The binder covers the exposed face of a helix in a nucleotidyltransferase domain protein from Selenomonas. This surface is hydrophobic at one end and more polar and charged toward the other.

Target sequence: MLLTIPAVKERIAPVCKAHGVAKVYLFGSYARGEATEESDVDLHIEGGRIQGLFELSGFRQDIVEALEKDVDIITCMPKPPHFRENLEREEILLYAN

Starting design, a 63-residue minibinder: SRDFIRLDRFLFSQRPKSEDEIRRLAKKFVKENGLDYSDKKIDNVVNNLKWFYRQFGYGYLLQ

A model of the two together, with the target as the first chain:
Amino acid sequence: MLLTIPAVKERIAPVCKAHGVAKVYLFGSYARGEATEESDVDLHIEGGRIQGLFELSGFRQDIVEALEKDVDIITCMPKPPHFRENLEREEILLYAN
Amino acid sequence: SRDFIRLDRFLFSQRPKSEDEIRRLAKKFVKENGLDYSDKKIDNVVNNLKWFYRQFGYGYLLQ
Repeated sequence: MLLTIPAVKERIAPVCKAHGVAKVYLFGSYARGEATEESDVDLHIEGGRIQGLFELSGFRQDIVEALEKDVDIITCMPKPPHFRENLEREEILLYAN
Repeated sequence: SRDFIRLDRFLFSQRPKSEDEIRRLAKKFVKENGLDYSDKKIDNVVNNLKWFYRQFGYGYLLQ
């Protein structure tokens, strides 16, 4: 299944609200317009009320169920400058509270 | 949800070392707690623990 960015926004919004996340950004192949049906959805989150390992795990699980796709989540920008700069350039804001 | 958090805590406490062990333990928890998870939902639980292990430095536990 290949989602559109508006569909991702719509499906994740209730999950983001319920978990109290501050911001969610899309990156990776979906953000670059290069996604295939086999692509994961790559998310960078600012956690807000998500403060622990199991809370983050529960959030990921609910997102997977909402999108019906595998999801990778990062909570920190990568340190290597080239990777960080590419991520910052390509990120698309999906949710902000 | 709360049930997923309880399941993740249970799974992590058991230190499963393979996808098959994760699946078996997840089905056990579901049955013992009167839950009804589809095979797809069980697959999602298994993949979520694998992600959890990699994300938080427990990847060495998987064979």

Target residues L53, F54 and L56 form the hydrophobic end, followed by S57, R60, Q61, V64 and E65. In the starting design, the binder's I5, D8, R9 and F12, all in helix 1, gather around target F54, while helix 3 lays N44, N48, W51, F52 and F56 along the target helix. Every structure and binding verdict here comes from computation, not experiment. Each mutant is compared with the parent sequence, meaning the best design so far.

The first mutation, D8M in helix 1, is predicted to boost binding greatly. The aspartate lies against target F54 and hydrogen-bonds to target S57, while methionine keeps only the F54 contact. Binder N48 also loses a hydrogen bond to S57. Replacing a charge beside an aromatic ring with a flexible, nonpolar chain probably outweighs these losses. D8M joins the parent sequence.

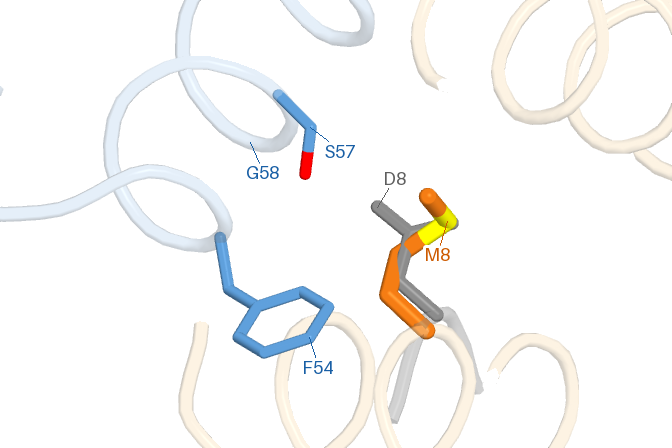
D8M is shown with the old side chain in gray, the new one in orange, and target F54, S57 and G58 in blue. Only one of the repeated predictions is pictured each time, with dashes for its possible hydrogen bonds; only those that persist from model to model count as bonds in the text.

W51Q, in helix 3, underperforms by a wide margin in silico. Tryptophan spans target L56, S57 and R60, whereas glutamine cannot be placed reliably. A small amide is probably a poor substitute for that broad ring, and W51 stays.

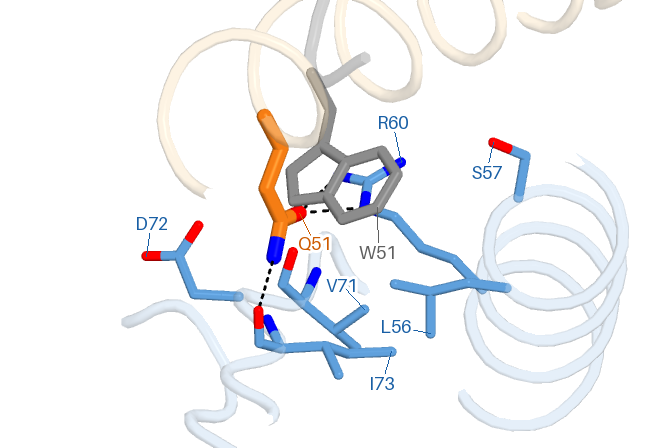
W51Q is shown with target L56, S57, R60 and D72.

With R9W in helix 1, the design is expected to be a much weaker binder. Both side chains touch target F54. Elsewhere, binder N48 regains its hydrogen bond to target S57, and binder I5 loses contact with target E55. The rigid ring may fit less well than arginine's flexible chain, so R9 is retained.

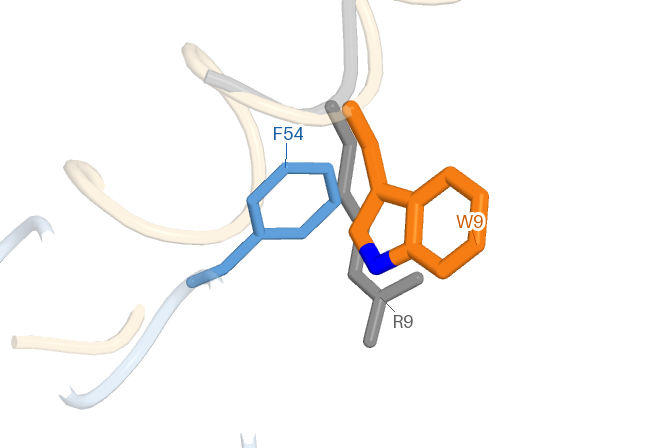
R9W is shown beside target F54.

L49F, in helix 3, leaves predicted binding about the same. Neither side chain makes lasting contact with the target. Binder Q55 now reaches target L53, but with no evident benefit, and the mutation is not kept.

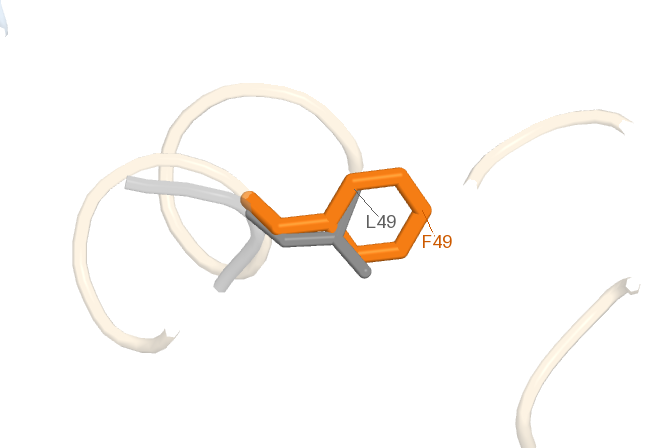
L49F is shown with no target residue near enough to draw.

R9Y is predicted to diminish binding sharply and is discarded. Tyrosine preserves the contact with target F54, and binder N48 again recovers its bond to target S57, so the contacts do not explain the drop. As with tryptophan, an aromatic ring on the target does not guarantee that an aromatic partner will suit it.

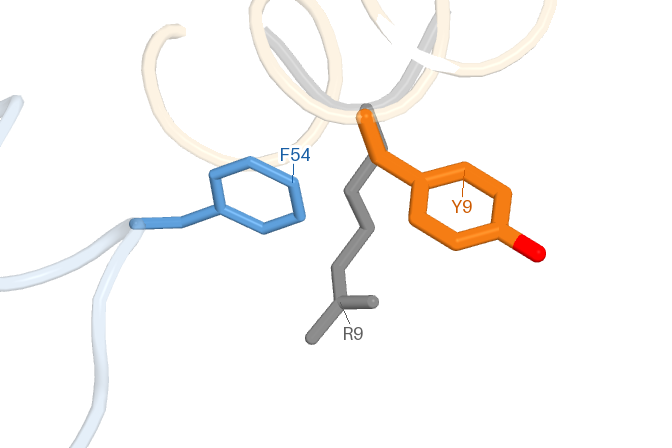
R9Y is shown beside target F54.

The M8L mutant heavily underperforms the parent sequence in silico. Leucine still meets target F54, and hydrogen bonds appear from binder N48 to target S57 and from binder W51 to target D72. However, binder I5 loses target F54, and binder N44 loses target V64. Hydrophobicity alone seems insufficient at position 8, where a branched chain may shift its neighbors. M8 remains.

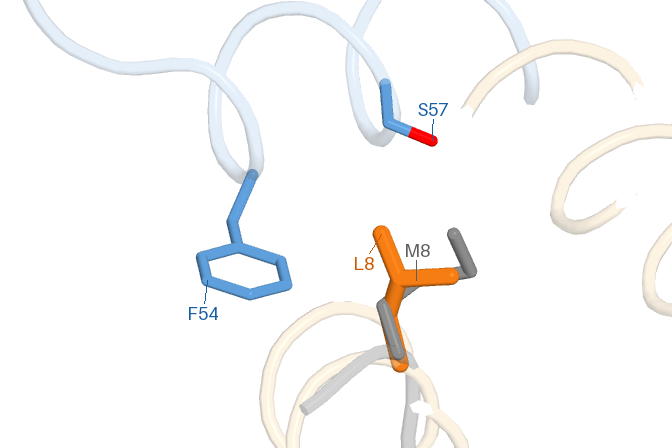
M8L is shown with target F54 and S57.

F12H, in helix 1, is expected to give a far weaker binder. Phenylalanine rests against target F54, but the placement of histidine is uncertain. The smaller, more polar ring probably matches this hydrophobic spot poorly, and F12 stays.

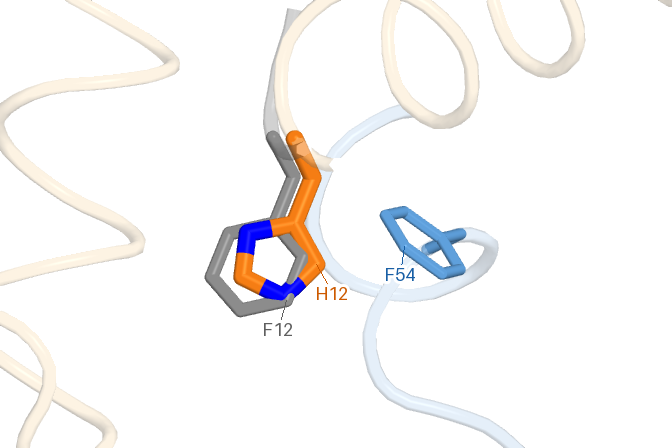
F12H is shown beside target F54.

N44E, in helix 3, outperforms the parent sequence in silico. Glutamate keeps asparagine's contact with target V64 and adds a hydrogen bond to target Q61. It also sits near the like charge of target E65, while binder M8 eases away from target F54 and binder N48 loses its bond to target R60. The longer reach may more than repay those costs. The parent sequence becomes D8M+N44E.

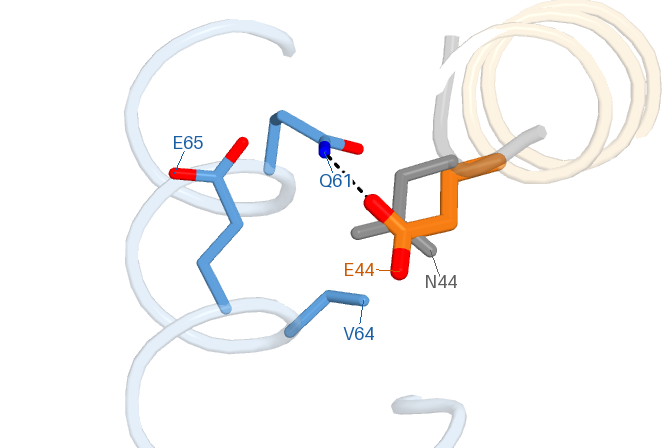
N44E is shown with target Q61, V64 and E65.

N48A, also in helix 3, makes little difference to predicted binding. Asparagine's hydrogen bond to the backbone of target S57 disappears, and alanine only grazes target R60. Meanwhile, binder F4, I5 and M8 gain contacts with target S57, G58 and F54, respectively, which may compensate. The parent sequence keeps N48.

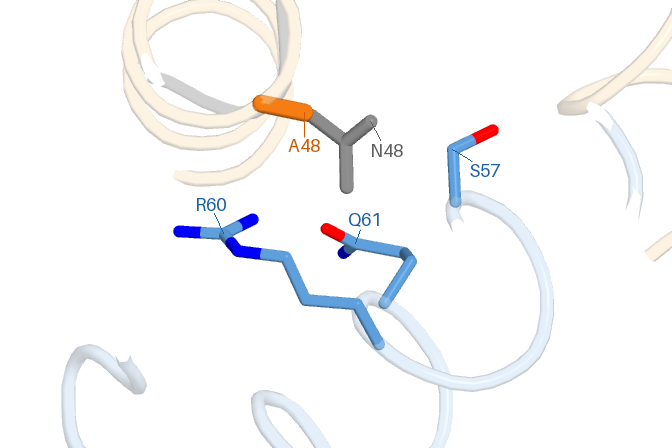
N48A is shown with target S57, R60 and Q61.

K41L, in helix 3, is predicted to diminish binding severely. In the parent sequence, lysine forms a salt bridge with target E65, whereas leucine has no dependable modelled position. Removing the positive charge probably costs that pairing and may leave the repulsion between binder E44 and target E65 unbalanced. K41 is retained.

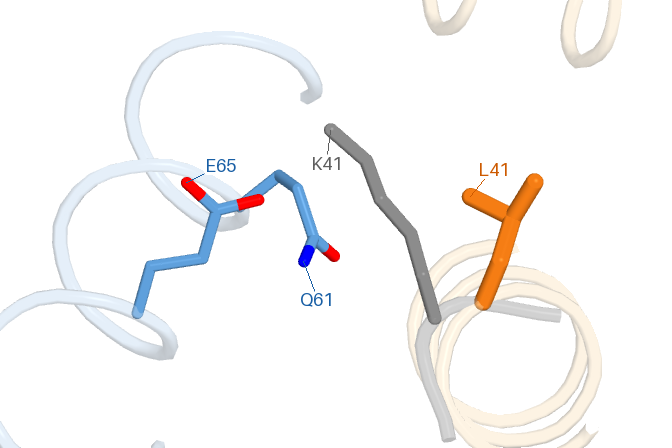
K41L is shown with target Q61 and E65.

M8D, which restores the starting residue, underperforms greatly in silico. Methionine only brushes target F54 and S57 in this parent sequence. Aspartate instead contacts target G52 and L53 and hydrogen-bonds to the backbone of L53 and F54, with the binder sitting differently on the target. The carboxylate's need for polar partners may favor this other arrangement. M8 stays, light as its contacts are.

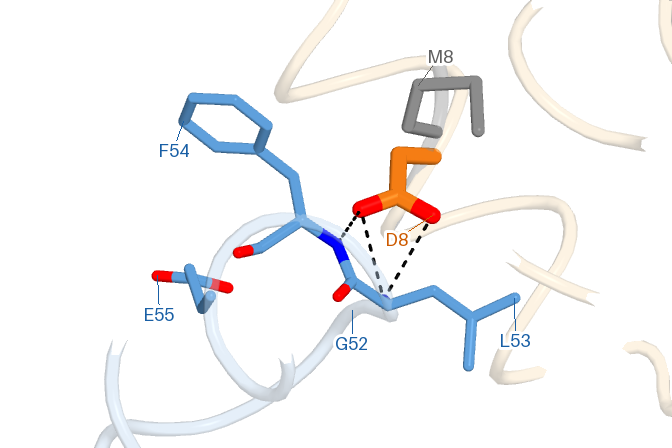
M8D is shown with target G52, L53, F54 and E55, with the old binder overlaid on the new pose.

The helix 1 mutant I5Y is expected to be a weaker binder and is dropped. Tyrosine touches target F54 and E55 just as isoleucine does, and binder M8 regains its contact with F54. These contacts offer no clear reason for the decline.

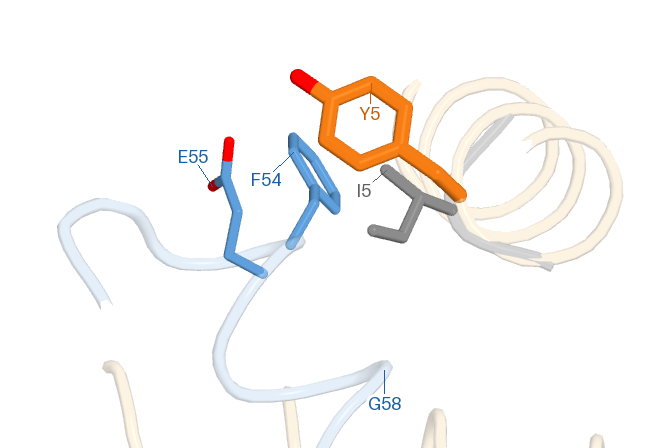
I5Y is shown with target F54, E55 and G58.

The helix 3 mutant F56L is expected to be a stronger binder. Leucine keeps phenylalanine's contact with target L53, which binder W51 and Q55 now also reach, and binder M8 settles back against target F54. The smaller side chain plausibly lets its neighbors close around the hydrophobic end. The parent sequence becomes D8M+N44E+F56L.

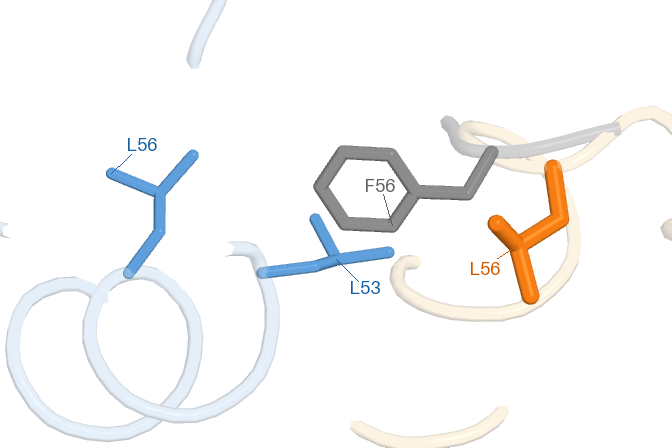
F56L is shown with target L53 and L56.

F52H, in helix 3, is predicted to diminish binding greatly. Histidine retains the contacts with target L53 and F54 and adds a hydrogen bond to target S57. However, binder W51 loses target L53 and S57, and binder I5 shifts from target E55 to G58. The new bond apparently cannot pay for a polar ring in hydrophobic surroundings, and F52 remains.

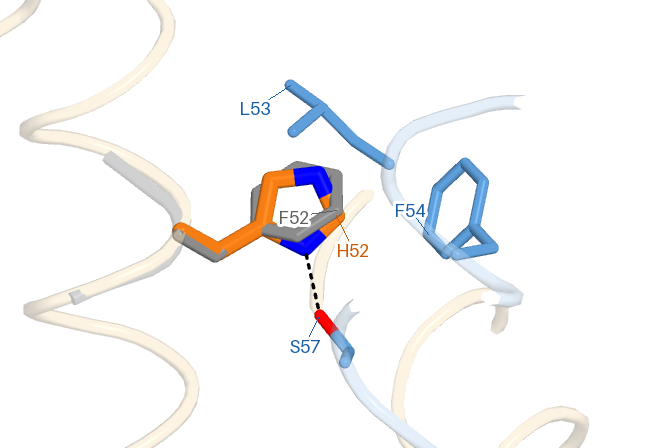
F52H is shown with target L53, F54 and S57.

N48A, now made in the parent sequence that carries F56L, performs about equally in silico. Here asparagine touches target S57 and hydrogen-bonds to target R60, which alanine scarcely reaches. Binder F4 and I5 again gain contacts with target S57 and G58, suggesting another even trade. The mutation is not adopted.

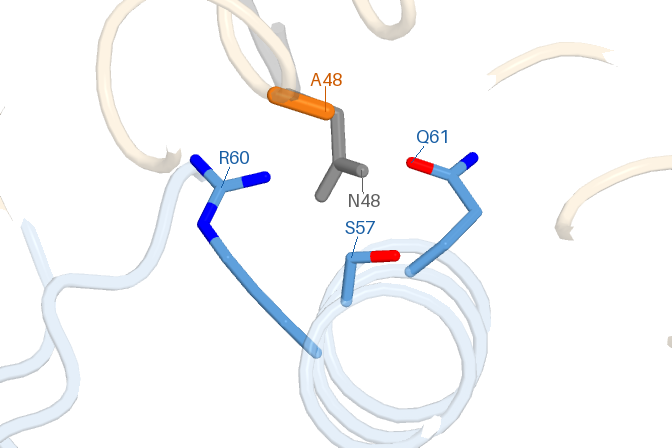
N48A is shown with target S57, R60 and Q61.

E44R is expected to bind about as well as the parent sequence. Arginine keeps the contact with target V64, gives up the hydrogen bond to target Q61, and lies against target E65. Relief from charge repulsion may offset the lost bond, so length could matter more here than the sign of the charge. E44 stays.

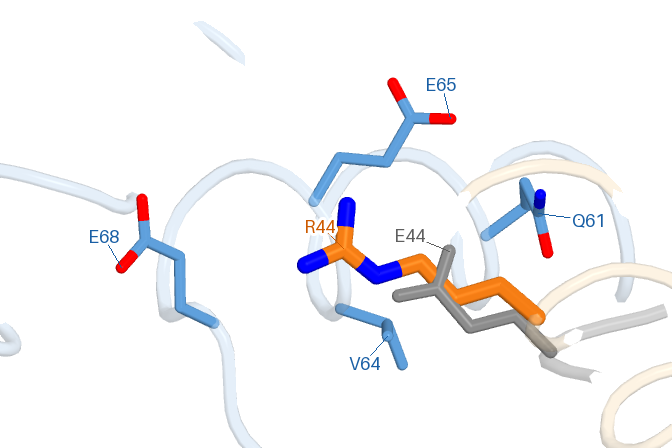
E44R is shown with target Q61, V64, E65 and E68.

R9A underperforms in silico and is not kept. Alanine still touches target F54, though presumably over less surface than arginine. Together with the aromatic mutants, this suggests that position 9 benefits from arginine's flexible length, its charge, or both.

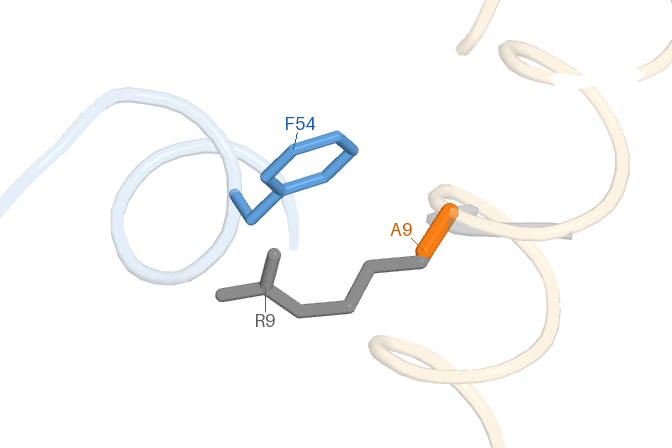
R9A is shown beside target F54.

The best design overall is D8M+N44E+F56L. It far outperforms the starting design in silico, and its interface is predicted with confidence.

Final sequence: SRDFIRLMRFLFSQRPKSEDEIRRLAKKFVKENGLDYSDKKIDEVVNNLKWFYRQLGYGYLLQ

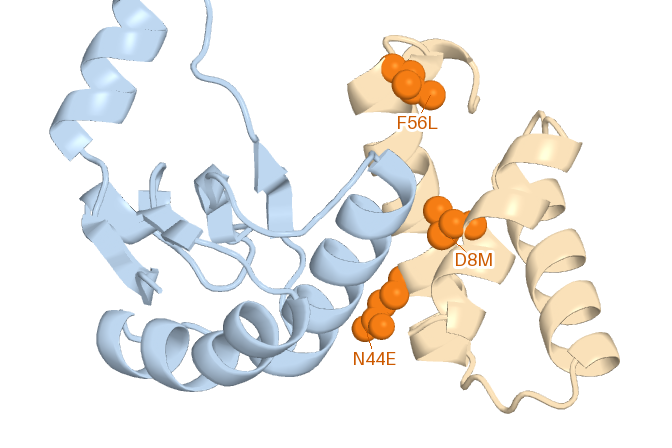
The whole final complex is shown with the target in pale blue, the binder in pale orange, and side chains that differ from the start as orange spheres.

The predictions favor a binder that fits closely around target L53 and F54. On binder helix 1, that means isoleucine at 5, flexible and unbranched methionine at 8, arginine at 9 and phenylalanine at 12. On helix 3, it means a broad tryptophan at 51, phenylalanine at 52, and leucine in preference to phenylalanine at 56. At the polar end, they favor lysine at binder position 41 to pair with target E65, and a long side chain such as glutamate or arginine at 44, beside target V64. Binder position 48 tolerates alanine, and 49 tolerates phenylalanine.

The predictions disfavor aspartate or leucine at binder position 8, bulky aromatics at 5 or 9, alanine at 9, and a nonpolar replacement for K41. They also argue against polar substitutes for the binder's rings at 12, 51 and 52, even where the substitute brings a new hydrogen bond.